Sequence variants of a minibinder against a Moraxella EexN family lipoprotein

The target was an EexN family lipoprotein from Moraxella.

Target sequence: MKKLAIFTITLLSLTACKQETYTVDFLKENEQKRNEVLEACKQNKQSDENCNNANEAQTRIKSEEFKKSMFEKPNSK

Starting binder sequence: GSLSEESKKALAEAIKRIAEAQFDELIEIQKNGGETTTTTLVTGAKSKRDIAELVNKEMDKISEATIKAVAALQ

All structures and outcomes here come from computational prediction, and none was measured in a laboratory.

The first variant carried the binder mutations E20Y and K48H. Glu20, in helix 1, had rested against target Phe71, and Lys48, in helix 2, against target Asn52. Predicted affinity was essentially unchanged, and the starting design remained the incumbent. Tyr20 lay against target Phe66 and Lys67, while His48 added a hydrogen bond to target Asn52. These and a few other new contacts brought no net benefit.

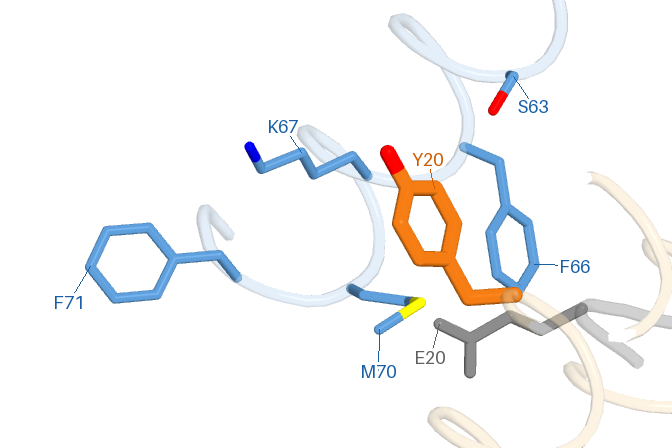
E20Y near target Phe66, Lys67 and Phe71, with the old side chain in gray, the new one in orange and target residues in blue. Each close-up shows one of several predicted models, with close polar atoms joined by dashes; the text counts only contacts that most of the models share.

L11K, F23M and N56L were introduced together. Leu11 had no persistent partner, Phe23 contacted target Ser63 and Phe66, and Asn56 hydrogen-bonded to target Asn55 and Lys62 while touching Gln58 and Thr59. The variant outperformed the starting design in silico and became the incumbent. Lys11 stayed clear of the target, Met23 retained target Phe66, and Leu56 sat against target Gln58, Thr59 and Lys62. Leucine may suit the nonpolar portions of these polar side chains, although its contribution was not isolated.

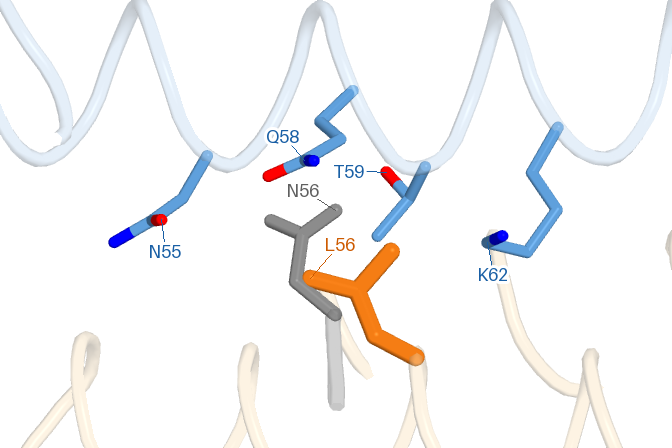
N56L beside target Asn55, Gln58, Thr59 and Lys62.

A19S and E20D altered neighbors in helix 1, where Ala19 had touched target Phe66 and Glu20 target Lys67 and Phe71. Predicted affinity was far lower, and both were discarded. The complex could not be modelled reliably. A hydroxyl beside an aromatic ring, or an acid with shorter reach, might have suited this patch poorly.

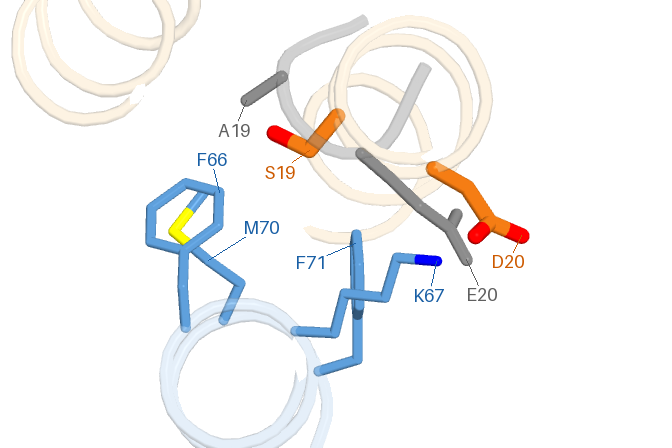
E20D and A19S with target Phe66, Lys67, Met70 and Phe71.

Another variant combined K16Q, R17K and A52I. Lys16 had hydrogen-bonded to the backbone of target Met70 and leaned on Met70 and Phe71; Arg17 also touched target Phe71, and Ala52 target Asn55. It underperformed the incumbent in silico. Gln16 kept only a contact with target Met70, and Ile52 still met target Asn55. Binder positions 16, 17 and 20 all lost target Phe71, which plausibly explained the decline.

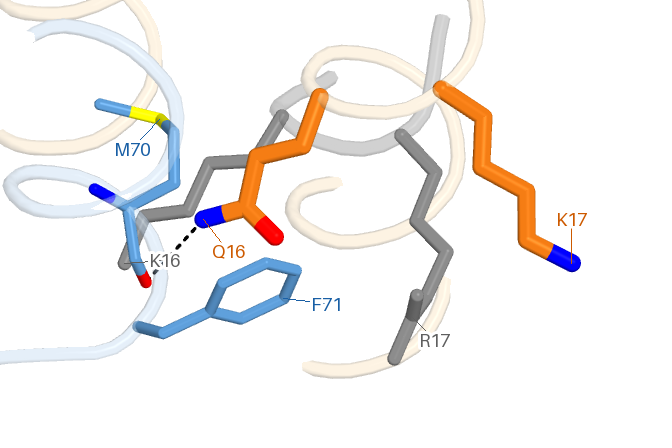
K16Q and R17K near target Met70 and Phe71.

K16L, E20R and R49G replaced the lysine bonded to target Met70, the glutamate against target Lys67 and Phe71, and an arginine that grazed target Cys41, Asn44, Asn52 and Asn55. The result was a large drop in predicted affinity, with no dependable binding geometry. Leucine cannot donate a side-chain hydrogen bond, Arg20 might repel target Lys67, and glycine could loosen helix 2.

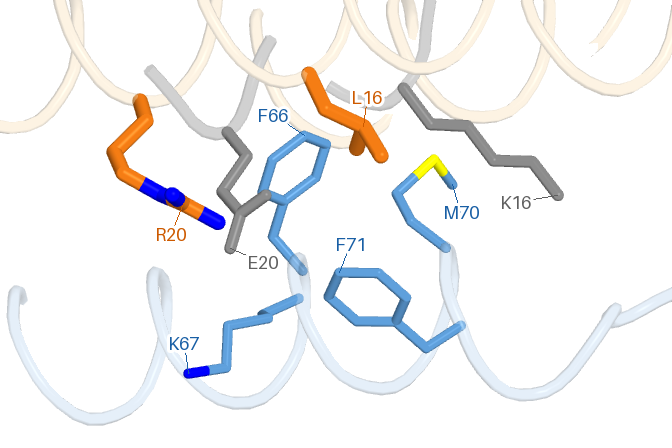
K16L and E20R with target Phe66, Lys67, Met70 and Phe71.

In the variant bearing M23H, K31L and D60G, the outgoing Met23 had contacted target Phe66, Lys31 had brushed target Glu56, and Asp60 had formed a salt bridge with target Lys62. In silico it underperformed by a wide margin. Its placement on the target was uncertain. Removing the salt bridge or putting a polar ring beside target Phe66 could each have contributed.

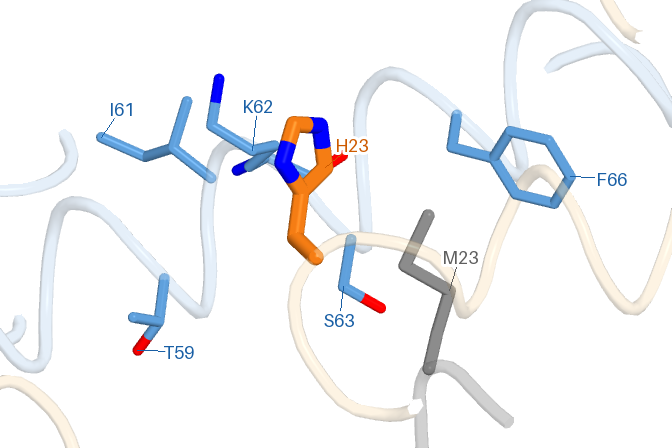
M23H, superimposed on the incumbent's pose, near target Thr59, Lys62, Ser63 and Phe66.

K16L was then paired with M59S. Lys16 had engaged target Met70 and Phe71, while Met59 lay across target Thr59 and Lys62. Predicted affinity fell steeply, and the incumbent stood. No trustworthy complex emerged. Besides giving up the lysine's hydrogen bond, the variant presumably lost nonpolar contact that a small serine could not supply.

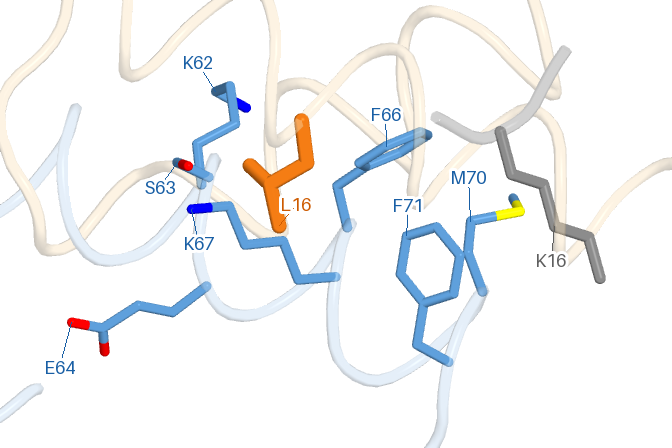
K16L, overlaid on the incumbent's pose, with target Phe66, Lys67, Met70 and Phe71.

R17H, A19G and L56F affected both helices. Arg17 had touched target Phe71, Ala19 target Phe66, and Leu56 target Gln58, Thr59 and Lys62. This combination greatly underperformed in silico and lacked a well-defined pose. A rigid phenyl ring may have been too bulky at position 56, but the three effects could not be separated.

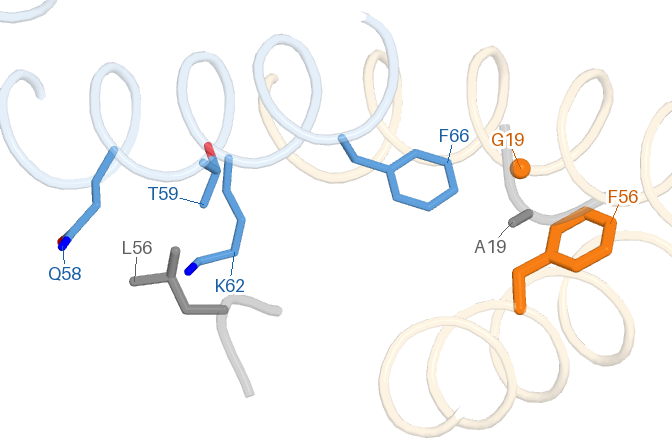
L56F and A19G, placed on the incumbent's pose, with target Gln58, Thr59, Lys62 and Phe66.

M23F and L56N restored two starting residues, accompanied by Q30N. Met23 had contacted target Phe66, and Leu56 target Gln58, Thr59 and Lys62; Gln30 had touched target Glu56 and hydrogen-bonded to Thr59. Predicted affinity was lower than the incumbent's. Phe23 met target Ser63 and Phe66, while Asn30 only skimmed the surface. Asn56 hydrogen-bonded to target Lys62 but lacked leucine's packing, consistent with a preference for an aliphatic group there.

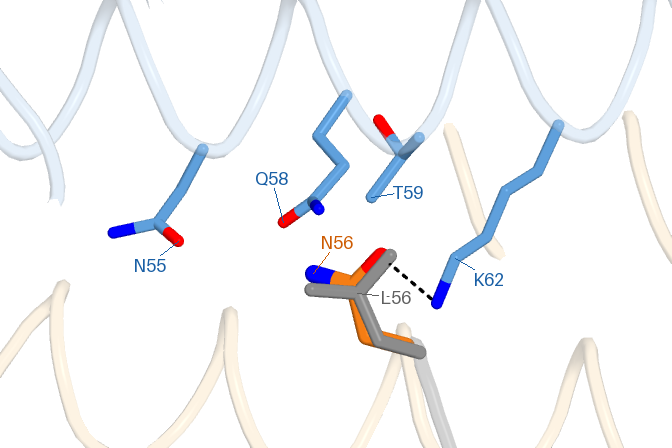
L56N beside target Asn55, Gln58, Thr59 and Lys62.

R17V and D24T replaced an arginine resting on target Phe71 and an aspartate salt-bridged to target Lys67. The variant matched the incumbent in silico and was not adopted. Val17 preserved the contact with target Phe71, whereas Thr24 had no lasting partner. Neither the charge at position 17 nor this salt bridge appeared essential.

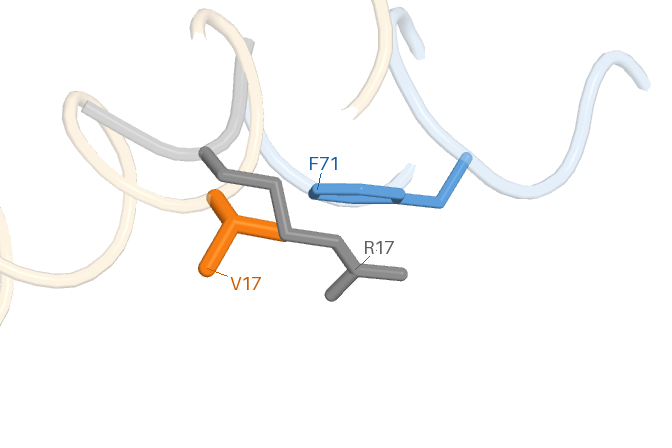
R17V next to target Phe71.

I27V and Q30N each shortened a helix 1 side chain. Ile27 had touched target Ser63, and Gln30 target Glu56 and Thr59, with a hydrogen bond to the latter. Predicted affinity was higher, making this variant the incumbent. Val27 contacted target Thr59 and Arg60, and Asn30 touched Thr59 without the hydrogen bond. Elsewhere, binder Met23 reached target Ser63, Lys31 settled against target Glu56, and Arg49 hydrogen-bonded to target Asn44. The smaller residues may have let the binder seat more snugly.

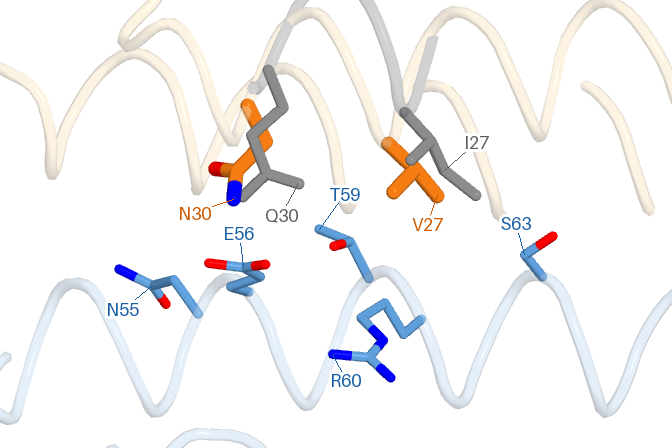
Q30N and I27V with target Glu56, Thr59, Arg60 and Ser63.

E5P, K31R and T36G followed. Of the original residues, only Lys31 had a regular partner, target Glu56; Glu5 lay early in helix 1 and Thr36 in a loop. The variant outperformed the incumbent in silico and replaced it. Arg31 kept the contact with target Glu56 but approached the like-charged target Arg60, while Pro5 and Gly36 stayed off the interface. The contacts did not explain the gain.

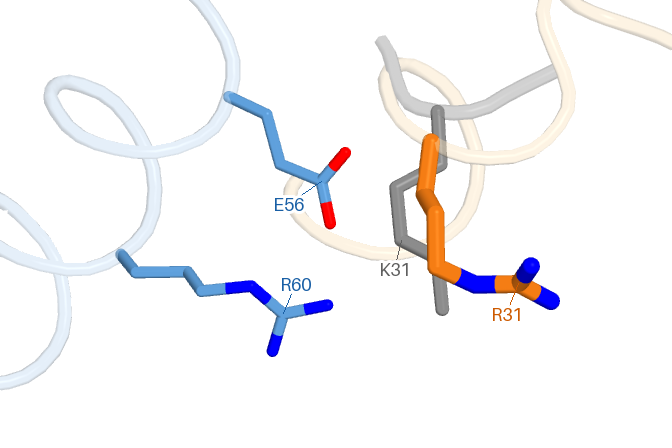
K31R with target Glu56 and Arg60.

E20N, M23Q and R31I removed side chains that had met target Lys67 and Phe71, Ser63 and Phe66, and Glu56, respectively. Predicted affinity dropped sharply, and the mutations were rejected. The binder's position could not be established. Polar amides at positions 20 and 23 were perhaps poor partners for the target's aromatic rings.

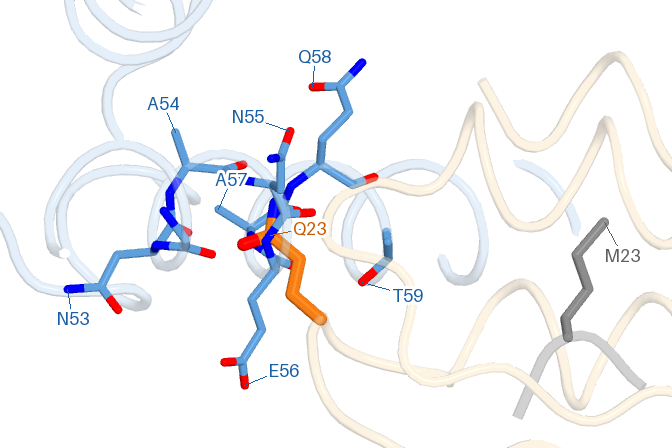
M23Q, superimposed on the incumbent's pose, with target residues Asn52 through Thr59.

K16E and R17K were tested with V27I. Lys16 had bonded to target Met70 and shared Phe71 with Arg17, while Val27 touched target Thr59 and Arg60. The variant underperformed in silico. Glu16 kept its packing but lost the hydrogen bond, as expected of a carboxylate facing a backbone carbonyl, and Lys17 scarcely reached target Phe71. Ile27 had the same partners as valine, but binder Met23 lost target Ser63 and binder Thr66 lost target Met70. A looser hold on this end of the target was a likely cause.

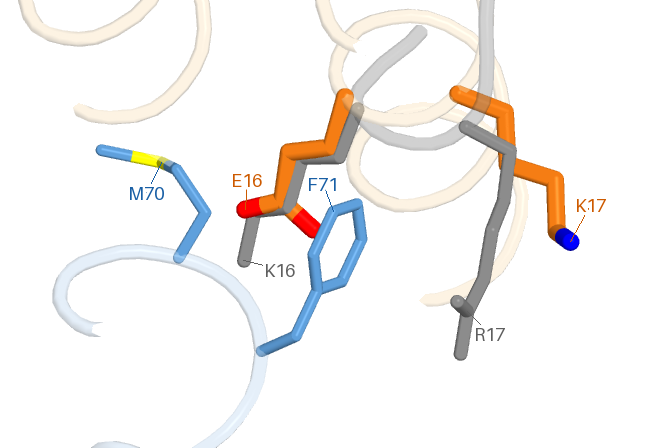
K16E and R17K near target Met70 and Phe71.

K16R, A19G and T38M changed the lysine at target Met70 and Phe71, the alanine at target Phe66, and a loop threonine away from the interface. Predicted affinity held level, so the incumbent was retained. Arg16 reproduced lysine's contacts, including the hydrogen bond, suggesting that either long, basic donor could serve. Gly19 only grazed target Phe66, and Met38 found no partner. A19G alone therefore seemed unlikely to explain the earlier decline with R17H and L56F.

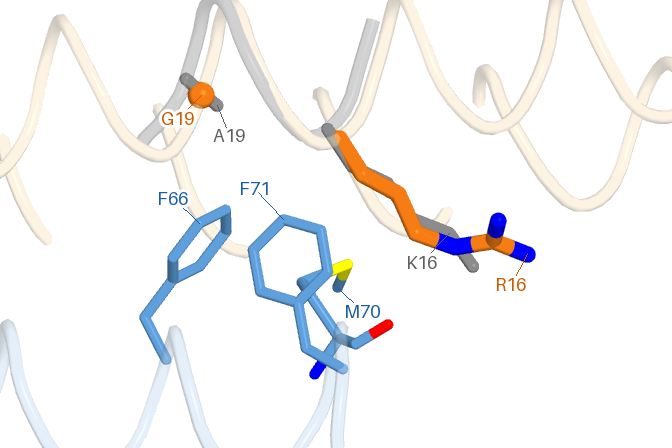
K16R and A19G with target Phe66, Met70 and Phe71.

E20A, E28D and N30S trimmed helix 1. Glu20 had spanned target Lys67 and Phe71, Glu28 had no consistent contact, and Asn30 touched target Thr59. In silico, the variant substantially underperformed. Ala20 retained target Lys67 but lost Phe71, Asp28 remained unengaged, and Ser30 kept target Thr59, which binder Val55 now also touched. Lost reach at position 20 was a plausible cause, since the large tyrosine had been tolerated.

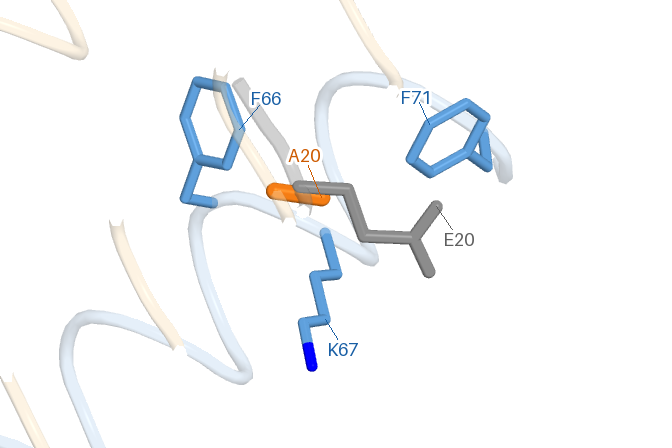
E20A with target Phe66, Lys67 and Phe71.

R17K and L56N were combined with Q74E. Arg17 had contacted target Phe71, Leu56 target Gln58, Thr59 and Lys62, and the terminal Gln74 nothing consistently. Predicted affinity was much lower, and the variant was set aside. Lys17 made only marginal contact with target Phe71, Asn56 offered just a hydrogen bond to target Lys62, and Glu74 stayed free. Reduced packing at positions 17 and 56 probably mattered, as both mutations had appeared in other declines.

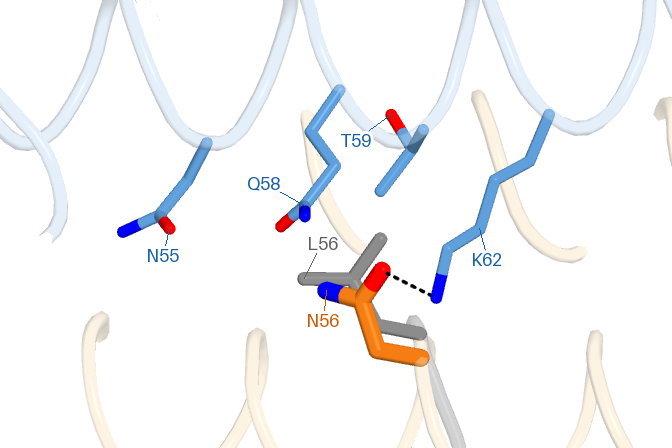
L56N beside target Asn55, Gln58, Thr59 and Lys62.

The best design was the incumbent established by E5P, K31R and T36G, which also carried L11K, F23M, N56L, I27V and Q30N. It far outperformed the starting design in silico, and its interface was modelled with confidence.

Final binder sequence: GSLSPESKKAKAEAIKRIAEAQMDELVEINRNGGEGTTTTLVTGAKSKRDIAELVLKEMDKISEATIKAVAALQ

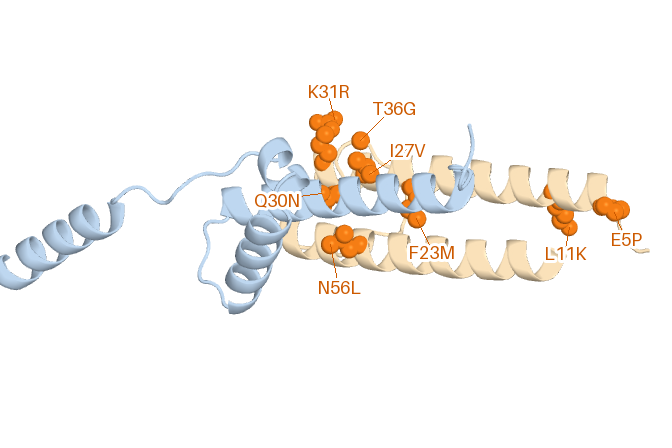
The final complex, with the target in pale blue, the binder in pale orange and side chains differing from the start as orange spheres.

Overall, the predictions favored covering the target's hydrophobic Phe66, Met70 and Phe71 with binder positions 16, 17, 19, 20 and 23, supported by Ser63, Thr66 and Ile67 of binder helix 2. They favored lysine or arginine at 16 to bond with the target Met70 backbone, arginine or valine at 17, a small residue without a polar side chain at 19, glutamate or tyrosine at 20, and methionine at 23. Around target Thr59 and Lys62, they favored compact Val27 and Asn30, nonpolar Leu56 and Met59, and the salt-bridging Asp60 on the binder. Binder Arg49 added polar contacts with target Cys41, Asn44 and Asp48. The predictions argued against losing the basic donor at 16, lysine at 17, short or positive residues at 20, polar residues at 23, and asparagine or phenylalanine at 56. Because every variant combined mutations, these preferences remained inferences.